User: The target is a DUF4864 domain-containing protein from an unclassified Pararhizobium.

Target sequence: MHKIITRAIAATAGAIAMIGLTSGMAAAQNVAAADQTEIQSIIRSQVDAFVTDNSSTAFSFAAPSIKNMFVTEENFMNMVRQQYPQVFRPRTFEFGRLVDGPTGPVQEVYITGPAGKDWLAVYTLEQQADGSWKISGCYLVPDKGAKV

Starting minibinder: MTEDERHFLKGARQARAAVREIYEAHFPDDEEARELYEEVERTFAAVEEGITDEARAKLLAALMQGHFGLAYKEERRARQ

Predicted starting complex, target first:
Amino acid sequence: MHKIITRAIAATAGAIAMIGLTSGMAAAQNVAAADQTEIQSIIRSQVDAFVTDNSSTAFSFAAPSIKNMFVTEENFMNMVRQQYPQVFRPRTFEFGRLVDGPTGPVQEVYITGPAGKDWLAVYTLEQQADGSWKISGCYLVPDKGAKV
Amino acid sequence: MTEDERHFLKGARQARAAVREIYEAHFPDDEEARELYEEVERTFAAVEEGITDEARAKLLAALMQGHFGLAYKEERRARQ
């Protein structure tokens, strides 16, 4: 009992010190790492919604500026289906670098489209008043090779 | 023309003007930028002739590519 309690206290103290150091260093990294993780999760979730034809979920990740441009979920889904087949039905996708852009973070994504061609997708993100992220734009460029 | 169509065209005109402004100010001699801008003009003209689902989808894609493609080019150039 006492050695188990002492081990638990030492693990708790170690966890507190790890939490304290991790929280201090992780607060700096976790603010940046948490933003990167959330941004990539949002992009992945939107692509999953496209793959499963879930229009309302796919549109829900769009920033207000995109929602205003498209007006309806139907316009949005029709555009993606017709003009962005690489994102609508990707064969693969892999996150690249995340950089600062003039309007917020820019997430690069390497996508293989349904025809087997490689693309660079450039996602822009916009932080909402509540701190959450939304997709504010996407630009596609043919990827000429593994190294851009 | 319906009220929804009028609202869509108002927003599309604003987005088209923004793409033109970036193109003319920063990339008037850039072939890739010209192709992006001309696609916006072509698809906008098609929508003005008839607002169909296909024409609307093409215009929206052209606006996305023009707006964010030119902004991306501008940002990369400014860093050099």
């Amino acid at each position: 009992m006492h050695k188990i309690i002492t081990r638990a206290i030492a693990a708790t103290a170690g966890a507190i010190a790890m939490i304290g150091l991790t929280s201090g260093m992780a607060a700096a990294q976790n603010v940046a790492a948490a933003d990167q993780t959330e941004i990539q999760s949002i992009i992945r979730s939107q692509v999953d919604a496209f793959v499963t034809d879930n229009s309302s979920t796919a549109f829900s990740f769009a920033a207000p500026s995109i929602k205003n441009m498209f007006v309806t979920e139907e316009n949005f889904m029709n555009m993606v289906r017709q003009q962005y087949p690489q994102v609508f039905r990707p064969r693969t996708f892999e996150f690249g670098r995340l950089v600062d852009g003039p309007t917020g973070p820019v997430q690069e994504v390497y996508i293989t489209g349904p025809a087997g061609k490689d693309w660079l997708a450039v996602y822009t993100l916009e932080q909402q008043a509540d701190g959450s992220w939304k997709i504010s734009g996407c630009y596609l460029v043919p990827d000429k090779g593994a190294k851009v | 023309m319906t009220e929804d169509e009028r609202h869509f065209l108002k927003g599309a005109r604003q987005a088209r003007a923004a793409v033109r402004e970036i193109y003319e100010a920063h990339f008037p001699d850039d072939e890739e930028a010209r192709e992006l801008y001309e696609e916006v003009e072509r698809t906008f003209a098609a929508v003005e002739e008839g607002i169909t689902d296909e024409a609307r989808a093409k215009l929206l894609a052209a606006l996305m590519q023009g707006h964010f493609g030119l902004a991306y080019k501008e940002e990369r150039r400014a860093r050099q």

Every structure and outcome here reflects a computed view of the interface, not a laboratory measurement.

Are the binder changes Asp53His and Lys58Tyr likely to reinforce the interaction?

Expert: No, they likely undermine it severely. In the starting binder's third helix, Asp53 sits near the target's like-charged Glu74, and Lys58 grazes target Gln83. The variant cannot be placed reliably, so contacts do not explain the loss.

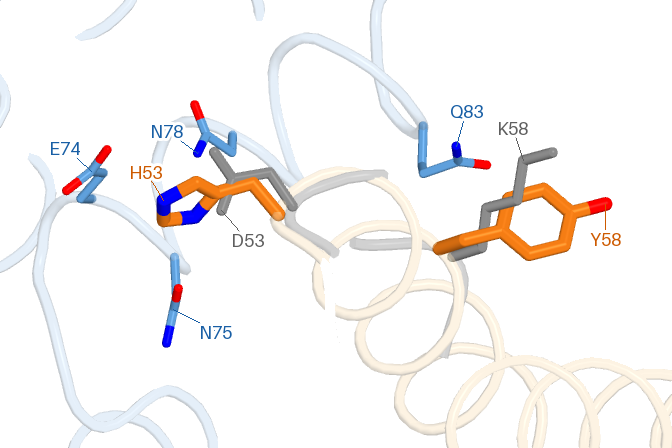
Asp53His and Lys58Tyr on the earlier pose near target Glu74 and Gln83, with old side chains gray, new ones orange and target residues blue. Each close-up shows one of several predicted models, with close polar atoms joined by dashes; the discussion ignores those that don't recur across predictions.

User: Is binding diminished in the Gln65Trp, Gly69Met variant?

Expert: Yes, predicted binding is greatly diminished. Binder Gln65 hydrogen-bonds to target Tyr84 and the Leu140 backbone, and rests against target Tyr139, which binder Gly69 skims. No dependable pose emerges, but tryptophan probably cannot reproduce those bonds.

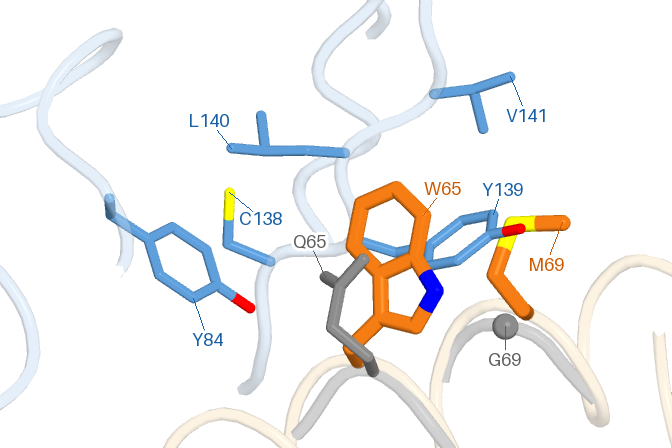
Gln65Trp and Gly69Met on the earlier pose, beside target Tyr84, Tyr139 and Leu140.

User: Does the binder bind better with Met64Trp?

Expert: No, it is predicted to bind far worse. Binder Met64 nestles among target Ile66, Met69, Phe70, Gly137 and Cys138. The variant's placement is uncertain; a rigid ring may fit poorly where flexible methionine can adapt.

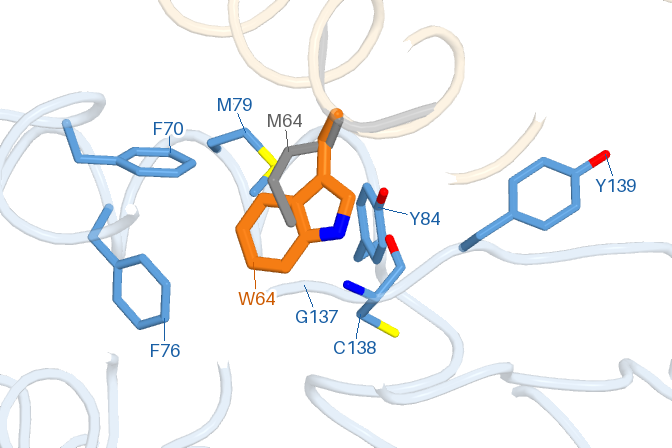
Met64Trp on the earlier pose, near target Phe70, Gly137 and Cys138.

User: Are Phe68Val and Gly69Ala likely to reinforce the interaction?

Expert: No, they likely undermine it. Binder Phe68 lies against target Ser136 and Gly137; Val68 meets Gly137 and Tyr139, and binder Ala69 also touches that tyrosine. The binder shifts, its Glu32 gaining a hydrogen bond to Tyr139 while its Tyr72 loses contact there. Either change could be responsible, and the start remains the best design so far.

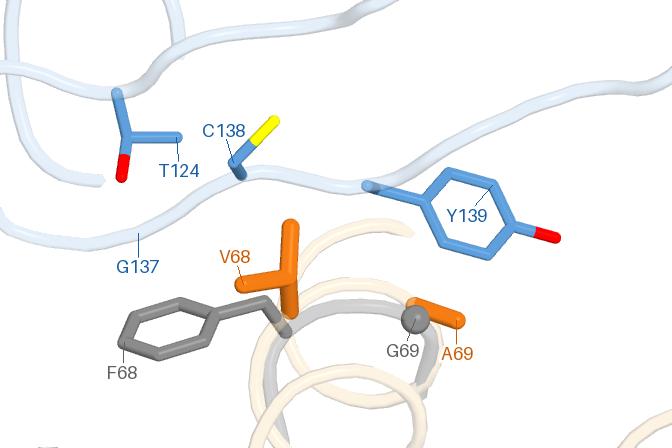
Phe68Val and Gly69Ala near target Gly137 and Tyr139, with the old binder overlaid on the new pose.

User: Is binding diminished in the His7Arg variant?

Expert: No, predicted binding is greatly enhanced. Both residues touch target Val71 from the first helix, and binder Gln65 now also leans on target Leu140. Arginine's longer reach may suit the Val71 loop, though the contacts hardly explain so large a gain. This becomes the best design so far.

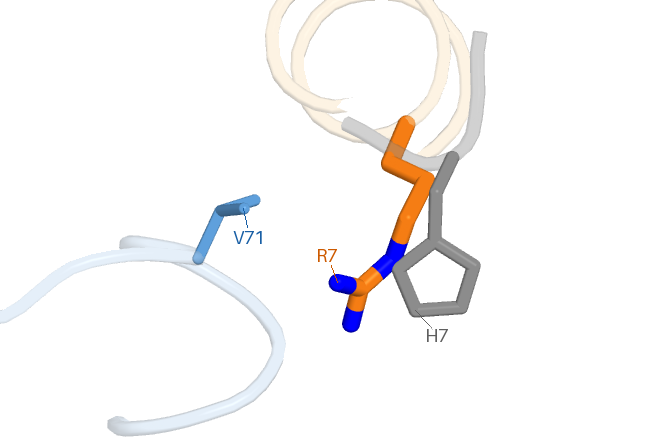
His7Arg beside target Val71.

User: Keeping Arg7, does the binder bind better with Ala57Ile and Gln65Ile?

Expert: No, it is expected to bind far worse. Binder Ala57 sits against target Met79 and Gln82, where a branched residue might crowd. Isoleucine also cannot make Gln65's side-chain hydrogen bonds to target Tyr84 and Leu140. Without a trustworthy pose, both explanations are tentative.

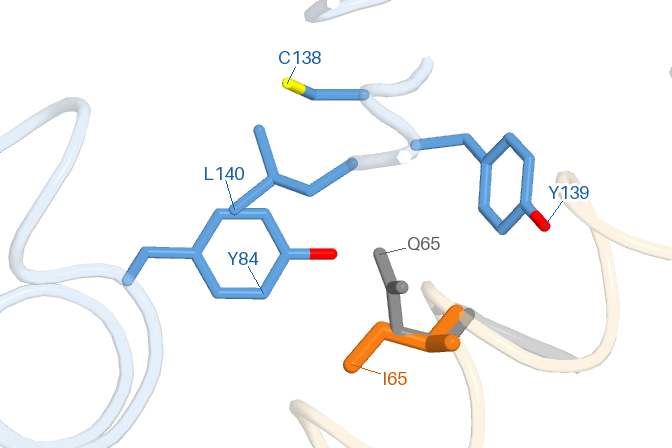
Gln65Ile on the earlier pose, beside target Tyr84 and Leu140.

User: Is Met64Val likely to reinforce the interaction?

Expert: No, it likely undermines it badly. Binder Met64 reaches target Ile66, Phe70, Tyr84, Gly137 and Cys138 in this design. Valine keeps only Phe70, and the binder moves. Being hydrophobic is apparently insufficient without the length to fill this site.

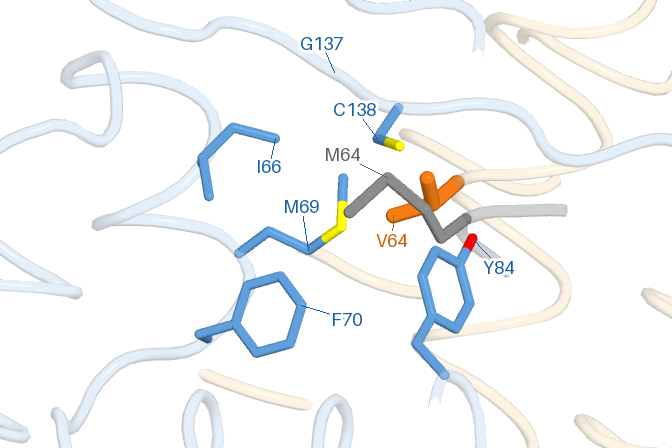
Met64Val among target Ile66, Phe70, Tyr84 and Cys138.

User: Is binding diminished with Arg56Gln and Met64Trp?

Expert: Yes, predicted binding falls sharply. Binder position 56 only brushes target Asn75 either way. Trp64 keeps methionine's neighbours and hydrogen-bonds to the target's Cys138 backbone, but the pose moves: binder Gln65 loses its hold on target Leu140, and binder Tyr72 its bond to target Glu108. Since tryptophan also fares badly alone, its bulk plausibly displaces these contacts.

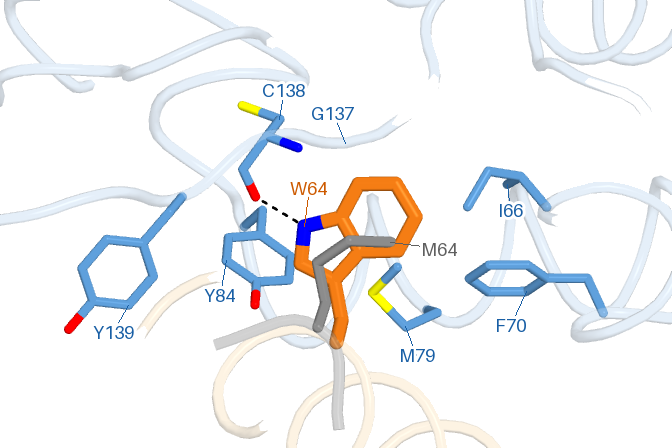
Met64Trp among target Ile66, Phe70, Tyr84 and Cys138.

User: Does the binder bind better with Phe68Thr and Ala71Leu?

Expert: Yes, it is predicted to bind better. Thr68 gives up phenylalanine's contacts with target Thr124 and Ser136, lies along Gly137, Cys138 and Tyr139, and hydrogen-bonds to the Cys138 backbone. Leu71 reaches the target loop at Pro102 and Thr103, whereas alanine has no consistent partner. A hydroxyl seems suited to the strand's backbone and a longer nonpolar group to the loop, but this round cannot divide the credit. Both join Arg7 in the best design so far.

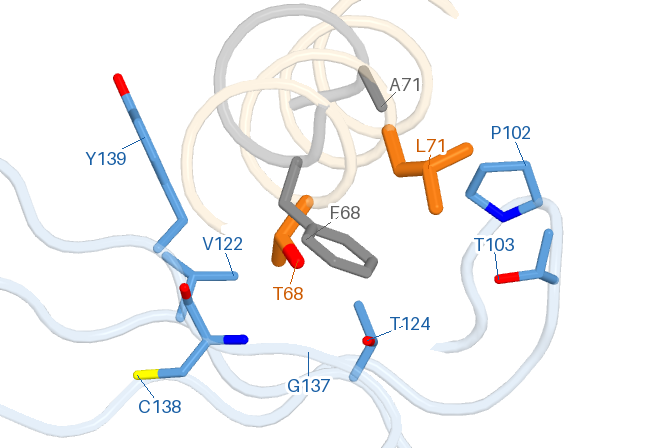
Phe68Thr and Ala71Leu with target Pro102, Thr103 and Cys138.

User: Are Arg7Lys and Arg56Tyr likely to reinforce the interaction?

Expert: No, they likely undermine it. Lys7 scarcely reaches target Val71, against which arginine rests, and Tyr56 loses even Arg56's faint contact with target Asn75. Positive charge alone may not suffice at position 7, though the tyrosine could also be the cause.

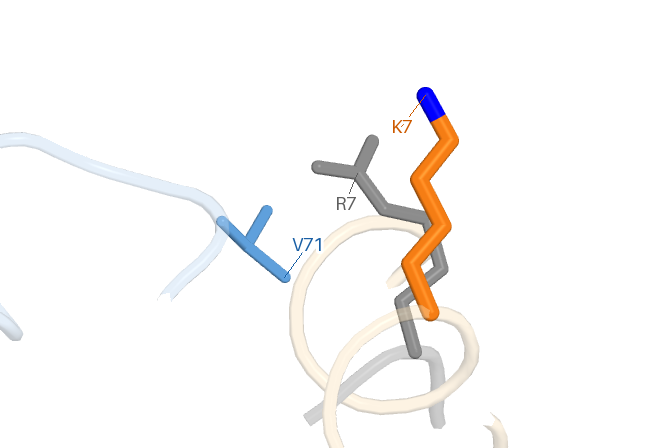
Arg7Lys beside target Val71.

User: Is binding diminished in the Asp53Glu variant?

Expert: No, predicted binding is about the same. The longer side chain adds a hydrogen bond to target Asn78 but remains near the negative target Glu74, which may limit any benefit. Asp53 stays.

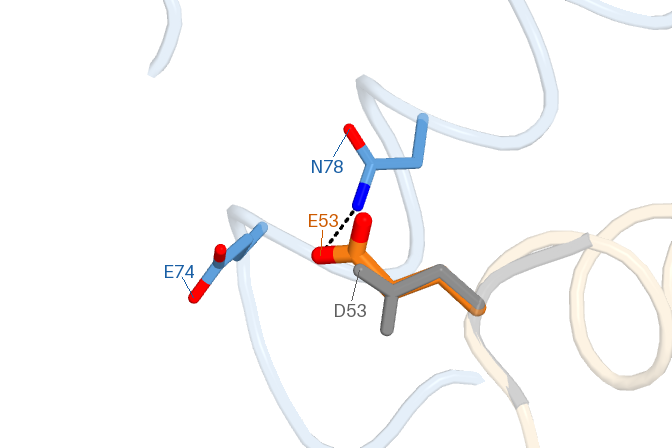
Asp53Glu near target Glu74 and Asn78, with the old binder overlaid on the new pose.

User: Does the binder bind better with Ala57Gln and Glu74Leu?

Expert: No, modelled binding is about the same. As the pose adjusts, Gln57 keeps target Met79 and trades Gln82 for Asn78. Binder position 74 touches target Pro102 with either residue. This looks like an even exchange, and neither change is kept.

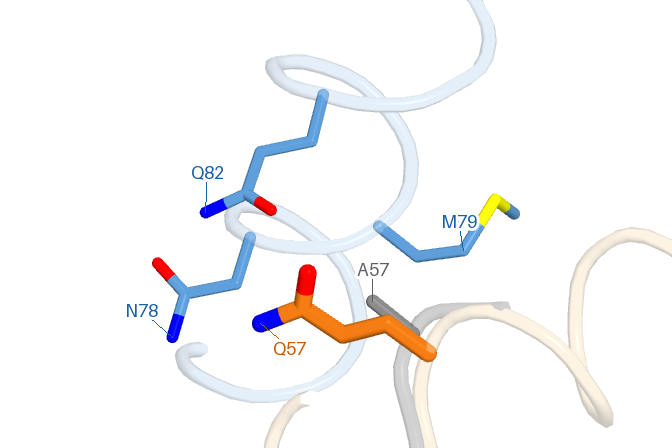
Ala57Gln beside target Asn78, Met79 and Gln82.

User: Are Glu32Asn and Glu74Met likely to reinforce the interaction?

Expert: No, they likely leave it as is. In the binder's second helix, the shorter Asn32 loses the hydrogen bond to target Tyr139, while Met74 preserves contact with target Pro102. A new bond from binder Arg56 to target Asn75 may compensate. The best design so far stands.

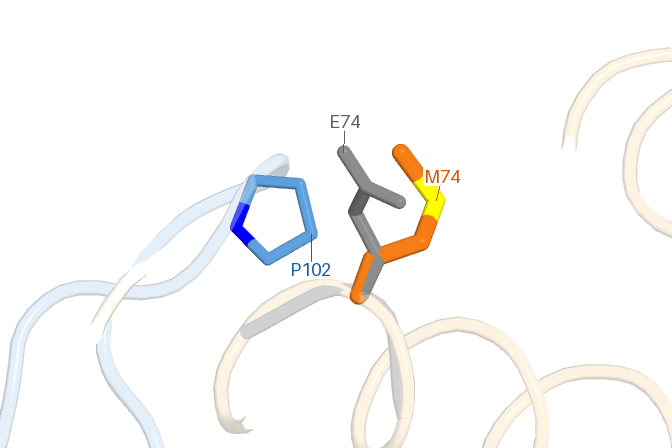
Glu74Met beside target Pro102.

User: Is binding diminished with Ala57Asn and Glu74Leu?

Expert: No, predicted binding is enhanced. Asn57 drops alanine's contact with target Gln82 but still touches Met79 and now hydrogen-bonds to its backbone. Leu74 only skims target Pro102. The binder resettles, with its Arg56 bonding to target Asn75 and its Asp4 meeting target Val71. The Ala57Gln round also includes Leu74, so asparagine makes the difference between them, perhaps because its shorter amide aligns with the backbone. Both changes enter the best design so far.

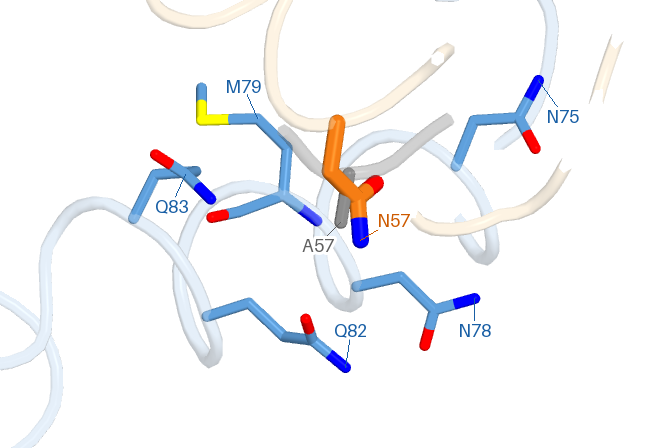
Ala57Asn beside target Asn75, Met79 and Gln82.

User: Does the binder bind better with Ala15Ile and Arg79Gln?

Expert: No, expected binding is about the same. Position 15, in the first helix, hardly meets target Met69 either way. Gln79 removes a positive charge near target Arg97, which forms a salt bridge with binder Glu75. However, binder Ala61 loses target Met79, possibly cancelling the benefit. Neither change carries forward.

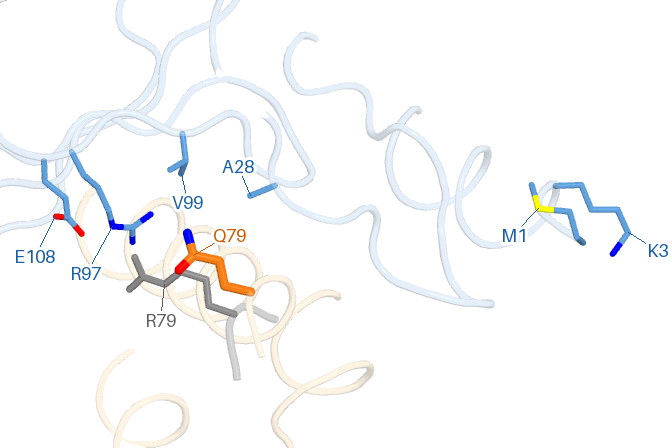
Arg79Gln near target Arg97 and Val99.

User: Are Arg56Thr and Thr68Phe likely to reinforce the interaction?

Expert: No, they likely undermine it severely. Thr56 loses arginine's hydrogen bond to target Asn75. Phe68 touches target Thr124 and Gly137 but forfeits threonine's bond to the Cys138 backbone. The binder also shifts, shedding contacts with target Met69, Val71 and Met79. Both lost bonds may matter, and neither change is kept.

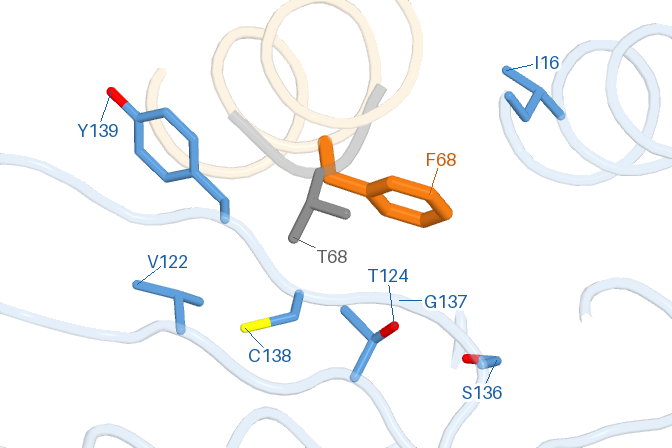
Thr68Phe near target Thr124, Gly137 and Cys138.

User: Which design ranks best overall?

Expert: The one carrying His7Arg, Ala57Asn, Phe68Thr, Ala71Leu and Glu74Leu. It has a confidently modelled interface and is predicted to bind far better than the start.

Its sequence: MTEDERRFLKGARQARAAVREIYEAHFPDDEEARELYEEVERTFAAVEEGITDEARNKLLAALMQGHTGLLYKLERRARQ

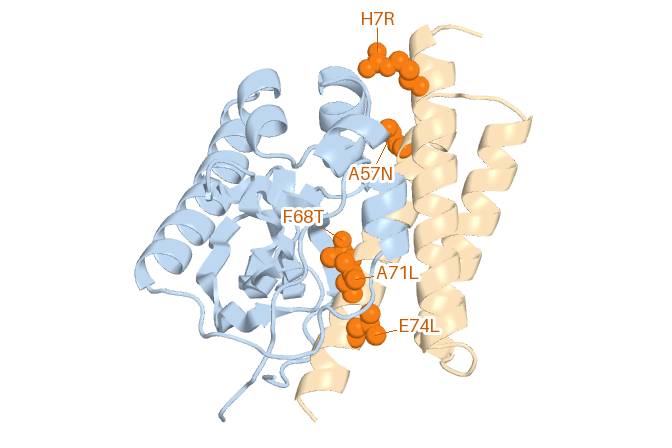
The final complex, with the target pale blue, the binder pale orange and side chains that differ from the start as orange spheres.

User: What does this target want from a binder?

Expert: The predictions favor a helix with a nonpolar centre flanked by hydrogen bonds. Binder Leu60 and Met64 cover the patch around target Phe70, with position 64 preferring a long, flexible side chain. Binder Gln65 supplies an amide for target Tyr84 and Leu140, and binder Tyr72 a hydroxyl for target Glu108.

They also favor arginine at binder position 7, beside target Val71. On evidence from paired changes, short polar residues suit binder positions 57 and 68, where they bond to the target backbone, while leucine at 71 reaches the target's Pro102 loop and arginine at 56 reaches target Asn75.

They argue against tryptophan or valine at 64 and, less directly, against hydrophobic replacements at 65 or 68. The variants that add a peripheral hydrogen bond at 53 or remove a like charge at 79 bring no clear predicted gain.